Target, a PilT domain protein from candidate phyla bacteria: MIRVVLDTNVLITAFKDEYSYQKQIIDEAIKGNIQAFANNQTLRENSFILKKLIHDTEYQKELDRFLRQVNIVQNKRKVHIVSDPEDNKILESALEAKADYLITEDKALLELKKVSGVKIVEPADFWVGYQESTGNDPWKKWVSFVAGDRNGKN

Starting design, a 75-residue minibinder with three helices: NALLEALEREKNRVVTSTDEELAERFAEYHDRVVEEVVMAQPELSEGERERKRRVSENMKTEVLTQHRMRVEANQ

The two are predicted to dock like this:
Amino acid sequence: MIRVVLDTNVLITAFKDEYSYQKQIIDEAIKGNIQAFANNQTLRENSFILKKLIHDTEYQKELDRFLRQVNIVQNKRKVHIVSDPEDNKILESALEAKADYLITEDKALLELKKVSGVKIVEPADFWVGYQESTGNDPWKKWVSFVAGDRNGKN
Amino acid sequence: NALLEALEREKNRVVTSTDEELAERFAEYHDRVVEEVVMAQPELSEGERERKRRVSENMKTEVLTQHRMRVEANQ
Repeated sequence: MIRVVLDTNVLITAFKDEYSYQKQIIDEAIKGNIQAFANNQTLRENSFILKKLIHDTEYQKELDRFLRQVNIVQNKRKVHIVSDPEDNKILESALEAKADYLITEDKALLELKKVSGVKIVEPADFWVGYQESTGNDPWKKWVSFVAGDRNGKN
Repeated sequence: NALLEALEREKNRVVTSTDEELAERFAEYHDRVVEEVVMAQPELSEGERERKRRVSENMKTEVLTQHRMRVEANQ
């Protein structure tokens, strides 16, 4: 099963934009199709902020489902690969989780491309690779969407 | 089925473009086809139109992302 580290802004984007790739990735984690890992302190802080700002009951239920599925890591080894200490903590979490991917929009992390077997990718790049690995070709999806849902399944 | 055949012919024209041309040609083709085929449906509500625009933009992004990733893997 694919193992991913999600930074805490993934939840914020998923909440703000139901069409985002972050939302689709979190939905797959809730379904149990990918294993998500997160740093405990940062996840708690952002979850607390999100719950104070969100009054929509369905979003709160979905956040709770994700929090029950996410695997919490504790960083036991320090790394000093980039200049930003918070970025190094995310890398530590990815290494501790033995993640296949670190999913981020942070450019300094993305420039590394790969660290100790962990691939560092943008959400859209992860999603396209994941869809291909599950047999969902973007071009075929596009053709089906444009041709219409003759059977109403789009 | 004529629509599906036309789409497949245009897909083949886009795929045979150079790497530099593909993104531009596909984006233009995508925008035209979405407006002429998808958005032209007479019974779409405003909410359905907005949803289809967002979904279509995601699919455009995914096709272009797949192409870029394949080009990068072959270099």

The site had three parts. A hydrophobic helical stretch of the target, including Pro138, Trp139, Trp142, Phe145 and Val146, met all three binder helices. A second patch, where target Val128 lay between the acidic Asp125 and Glu132, faced the end of binder helix 3. Earlier turns of that helix ran past target Asp17, Tyr19 and Tyr21. All structures and outcomes described here were computed, and none was measured. Each step made substitutions in the binder, starting from the best design so far.

Step 1, p.Leu3Met + p.Arg54Leu + p.Asn58Phe, was predicted to destabilize the complex greatly. In binder helix 3, Arg54 had formed a salt bridge with target Asp17 and rested against Tyr19, while Asn58 had hydrogen-bonded to target Tyr19 and Tyr21. The binder now sat differently, and none of the new residues held a steady contact. Binder Leu3 had only grazed the target, so the lost polar anchors were the likelier cause. The starting design was retained.

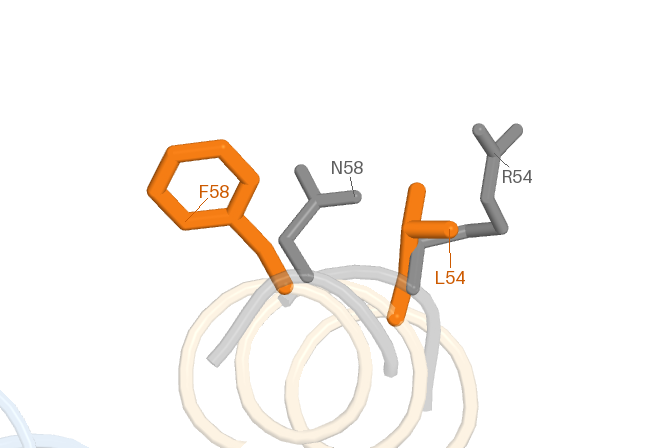
Close-up of p.Asn58Phe and p.Arg54Leu with the old binder overlaid on the new pose, old side chains in gray and new in orange; target residues, otherwise blue, are too distant to appear. The close-ups each come from a single predicted structure, whose polar contacts are dashed; the text follows the consensus of the predictions, so the two can differ.

Step 2, p.His30Phe + p.Thr65Ile + p.Met69Phe, gave a predicted gain. In helix 2, binder Phe30 stayed against target Trp142, although the histidine's hydrogen bond was gone. In helix 3, Ile65 kept the threonine's contacts with target Asp125 and Val128 and also reached Ala124, while binder Phe69 covered the same residues as the methionine had. Better burial of target Val128 may have helped, but no substitution could be credited alone. All three were carried forward.

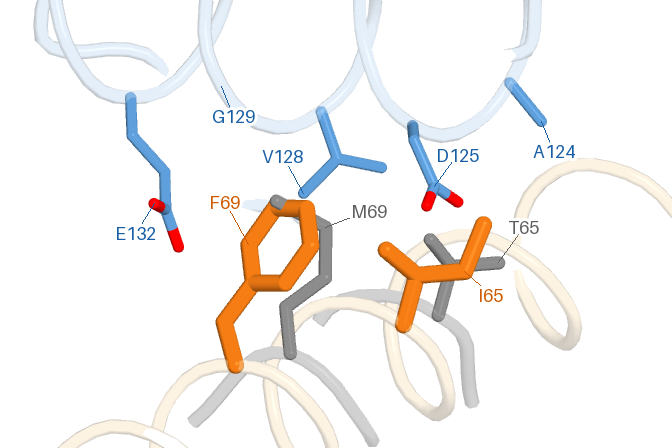
The substitutions p.Thr65Ile and p.Met69Phe beside target Ala124, Asp125 and Val128.

In step 3, p.Arg54Trp + p.Met59Gly + p.Val63Leu made the modelled interaction much weaker and was discarded. The variant could not be placed reliably, so only the old contacts offered clues. Tryptophan could not reproduce the salt bridge to target Asp17. Glycine removed a side chain that had lain against target Lys141, Trp142 and Phe145, and its flexibility may also have loosened helix 3.

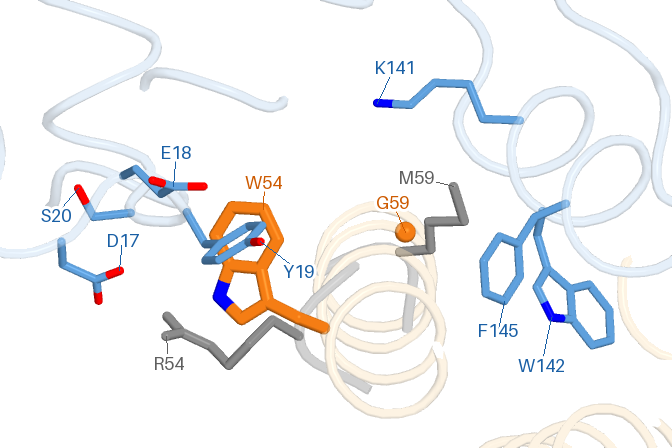
The substitutions p.Arg54Trp and p.Met59Gly overlaid on the earlier pose, with target Asp17, Tyr19, Trp142 and Phe145.

Step 4 combined p.Lys11Phe + p.Phe30Leu + p.Ile65Lys, for a large predicted loss, and was not kept. The original residues had touched target Trp139, Trp142 and the Val128 patch, respectively, but the new arrangement was uncertain. Lysine might seem a good partner for target Asp125, yet it also put a charge where isoleucine had covered nonpolar Ala124 and Val128. That possible cost could not be separated from the other changes.

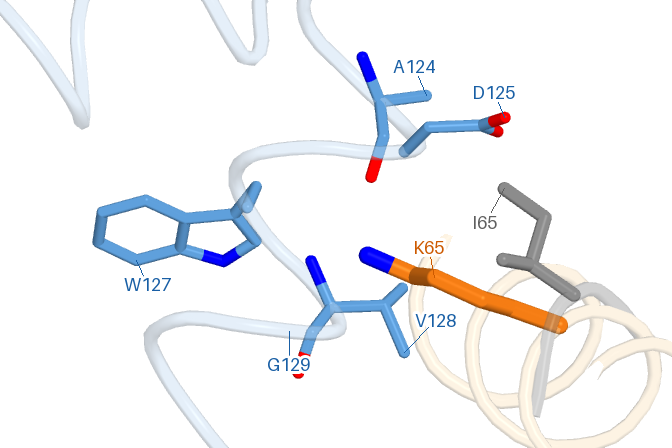
The substitution p.Ile65Lys overlaid on the earlier pose, near target Ala124, Asp125 and Val128.

With p.Leu7Tyr + p.Val34Phe + p.Ile65Phe, the step 5 variant was predicted to bind far more weakly and was dropped. No dependable binding geometry emerged. Each substitution replaced an aliphatic side chain with a larger aromatic one. Binder Leu7, in helix 1, had fitted against target Trp142 and Val143, and crowding there or at either other position was a plausible explanation.

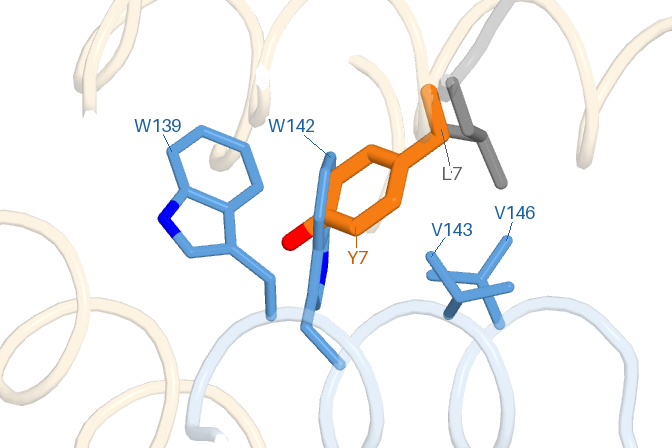
The substitution p.Leu7Tyr overlaid on the earlier pose, among target Trp139, Trp142, Val143 and Val146.

Step 6, p.Arg51Lys + p.Arg54Pro + p.Arg68Met, was predicted to be very harmful and was rejected. It removed the binder arginines that had paired with target Asp17 and Asp125, and altered binder position 51 beside target Tyr19. Proline, which lacks a backbone amide hydrogen, may also have disrupted helix 3. The binder's placement was too uncertain to test these ideas.

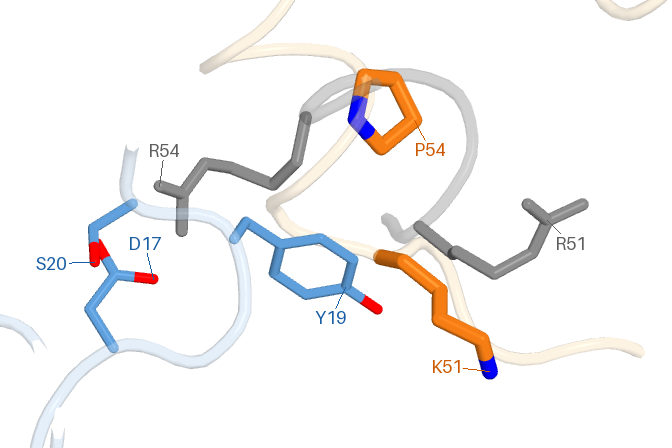
The substitutions p.Arg54Pro and p.Arg51Lys overlaid on the earlier pose, with target Asp17, Tyr19 and Ser20.

In step 7, p.Leu7Phe + p.Arg51Leu + p.Met59Gly was predicted to destabilize the complex severely. The model gave no trustworthy orientation for the binder. As in step 3, glycine stripped away the methionine beside target Trp142 and Phe145, which suggested a need for that side chain, although neither step isolated it. The step 2 design remained the best so far.

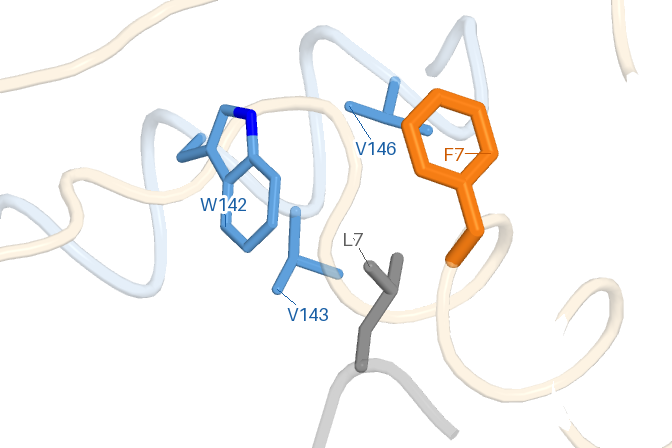
The substitution p.Leu7Phe overlaid on the earlier pose, beside target Trp142, Val143 and Val146.

Step 8, p.Glu10Ile + p.Lys11Leu + p.Glu62Asp, left predicted binding about the same. Binder Leu11 met target Trp139 as lysine had, and binder Ile10 made no steady contact. The shorter Asp62 preserved the hydrogen bond to target Tyr21 but lost contact with Pro138 and the salt bridge to Lys141. The binder shifted, bringing its Glu8 against target Trp139, so gains and losses may have cancelled. The variant was not adopted.

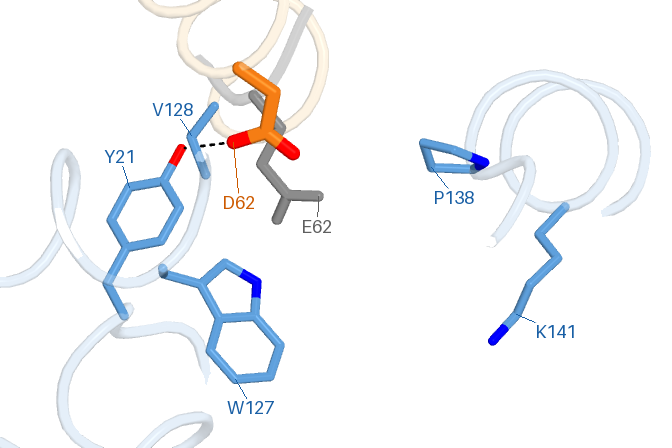
The substitution p.Glu62Asp with target Tyr21, Val128, Pro138 and Lys141.

Step 9 introduced p.Ala2Glu + p.Glu62Tyr + p.Gln66Arg, and the modelled interaction grew stronger. Binder Arg66 formed a salt bridge with target Glu132, where glutamine had made a hydrogen bond. Binder Tyr62 gave up the polar links to target Tyr21 and Lys141 and lay against Val128, Gln131 and Pro138. Binder position 2 had no steady contact before or after, but a shift in pose brought binder Leu4 onto target Trp142 and Val146. The new charge pair was a plausible source of the gain, and all three substitutions entered the best design so far.

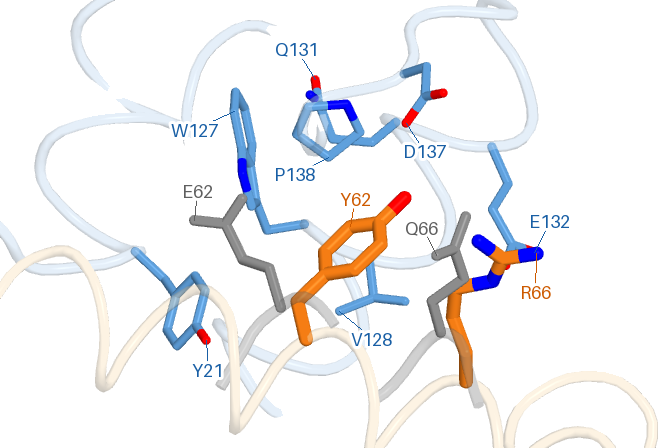
The substitutions p.Glu62Tyr and p.Gln66Arg with target Tyr21, Val128, Gln131, Glu132 and Pro138.

In step 10, p.Leu4Gly + p.Phe30Tyr + p.Arg66Tyr produced a large predicted loss and was set aside. Binder Gly4 lost the leucine's contacts with target Trp142 and Val146, and binder Tyr66 traded the salt bridge to target Glu132 for a hydrogen bond. Binder Tyr30 added a hydrogen bond to target Trp142, which apparently could not make up for the missing packing and charge.

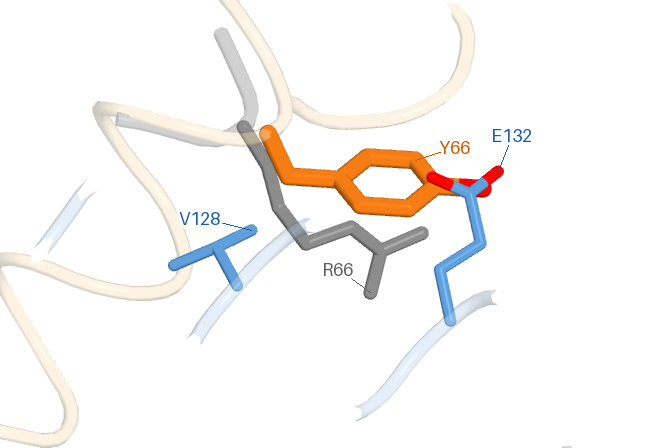
The substitution p.Arg66Tyr beside target Val128 and Glu132.

The step 11 variant, p.Glu8Asp + p.Tyr62Arg + p.Arg66Ala, was predicted to bind much more weakly and was not kept. Binder Asp8 gained a hydrogen bond to target Trp139, and binder Arg62 still reached target Val128 and Pro138, though no longer Gln131. Binder Ala66, however, scarcely reached target Glu132. Together with step 10, this pointed to the value of the salt bridge, although the positive charge at binder position 62 might also have contributed.

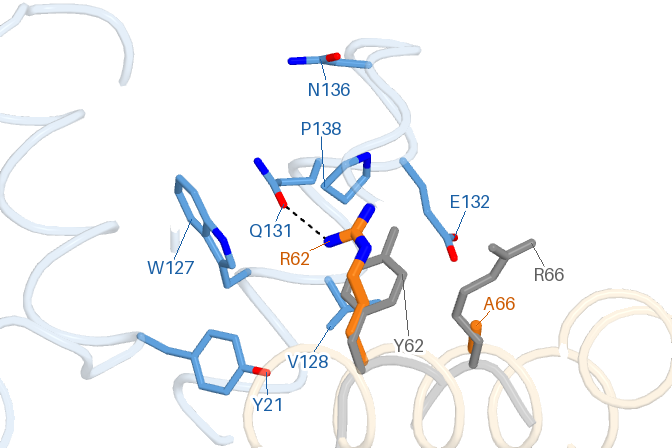
The substitutions p.Tyr62Arg and p.Arg66Ala with target Tyr21, Val128, Glu132 and Pro138.

Step 12 tested p.Lys11Leu alone, and it was predicted to be harmless but no improvement. Either side chain lay against target Trp139, suggesting that lysine served there through its hydrocarbon stem and that its charge mattered little. Binder Lys11 stayed.

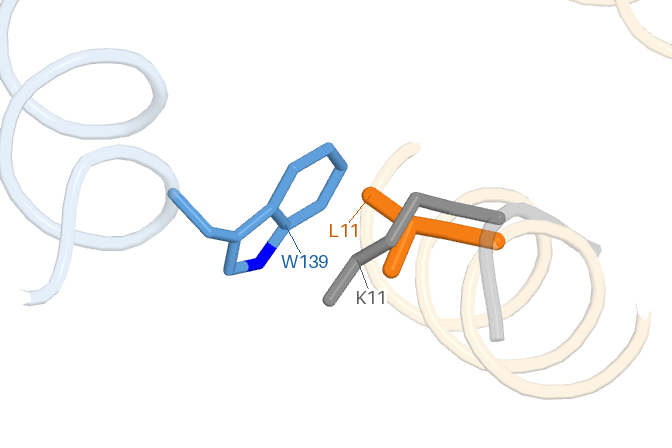
The substitution p.Lys11Leu beside target Trp139.

In step 13, p.Phe30Glu left the modelled interaction essentially unchanged. Binder Glu30 still touched target Trp142 but lost Trp139, which binder Phe26 now contacted. That compensation may explain why a charged residue was tolerated beside such a hydrophobic surface. The ring at position 30 thus appeared dispensable in this design, although Phe30 was retained.

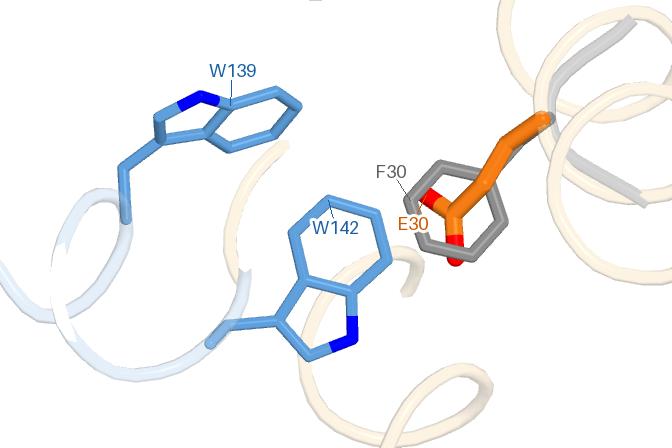
The substitution p.Phe30Glu with target Trp139 and Trp142.

Step 14, p.Glu8Gln, was predicted to be neutral and was not carried forward. The amide in binder helix 1 kept the contact with target Trp139 and added a hydrogen bond to it. An extra hydrogen bond often yields little when it merely replaces one to water, as may have happened here.

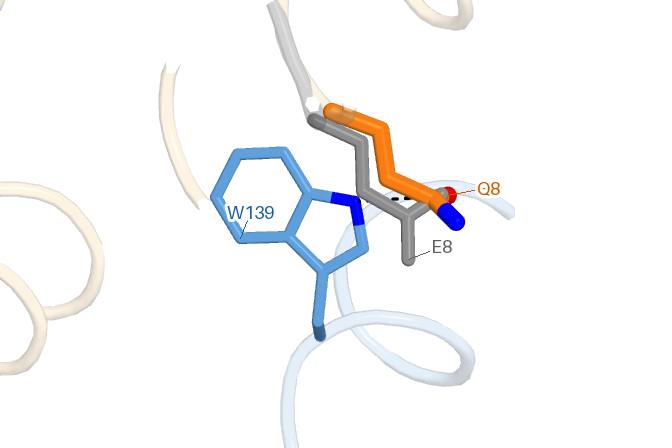
The substitution p.Glu8Gln beside target Trp139.

Step 15, p.Tyr62Glu, was predicted to stabilize the complex. Restoring the binder's original glutamate recovered the hydrogen bond and packing with target Tyr21 and kept Val128, while giving up Gln131 and Pro138. Engaging Tyr21 therefore seemed worth more than the contacts of the larger ring. The result also suggested that step 9 had succeeded despite its tyrosine, showing how an unfavorable substitution can travel with favorable ones. This became the best design so far.

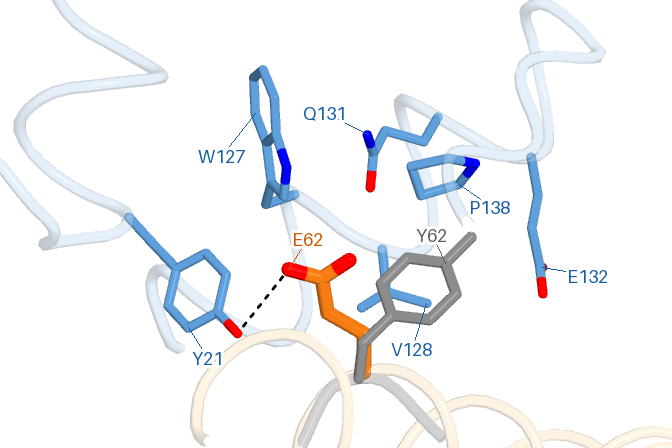
The substitution p.Tyr62Glu with target Tyr21, Val128, Gln131 and Pro138.

In step 16, p.Leu7Phe + p.Lys11Leu + p.Val34Ile made the modelled interaction far weaker and was rejected. Binder Phe7 kept target Trp142 but lost Trp139, and nearby binder Leu4 lost target Trp142 and Val146. Binder Leu11 and Ile34 kept their predecessors' partners. Since p.Lys11Leu had been neutral in step 12, added bulk at position 7 or 34 had probably disturbed the fit of helix 1.

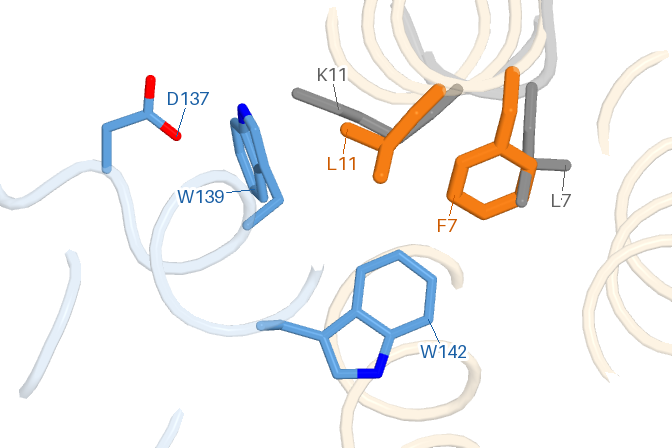
The substitutions p.Leu7Phe and p.Lys11Leu with target Asp137, Trp139 and Trp142.

The best design overall came from step 15. It carried p.Ala2Glu + p.His30Phe + p.Thr65Ile + p.Gln66Arg + p.Met69Phe, had a confidently modelled interface, and was predicted to bind far more tightly than the starting design.

Final sequence: NELLEALEREKNRVVTSTDEELAERFAEYFDRVVEEVVMAQPELSEGERERKRRVSENMKTEVLIRHRFRVEANQ

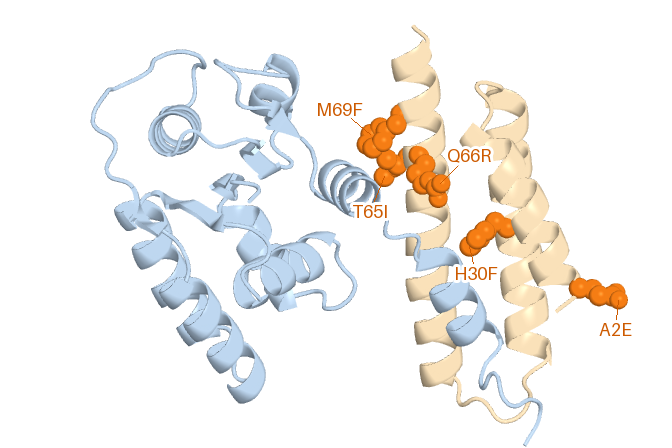
The whole final complex, with the target in pale blue, the binder in pale orange and side chains that differ from the start as orange spheres.

The predictions favored a binder that covered the target's Trp139 and Trp142 with aliphatic side chains, notably Leu4, Leu7 and Met59, and met target Val128 with hydrophobic Ile65 and Phe69. Along helix 3 they favored matched polar partners: binder Arg54, Arg66 and Arg68 for target Asp17, Glu132 and Asp125, respectively, binder Asn58 for the backbone of target Tyr19, and binder Glu62 for target Tyr21. Of these preferences, only glutamate over tyrosine at position 62 was isolated by a single substitution. Binder positions 8, 11 and 30 each tolerated a change of chemistry. The combinations to avoid, according to the predictions, were those that put glycine or proline into the contacting helices, an aromatic ring at position 7, or lysine or phenylalanine at position 65, or that removed the arginines facing the target's acidic residues.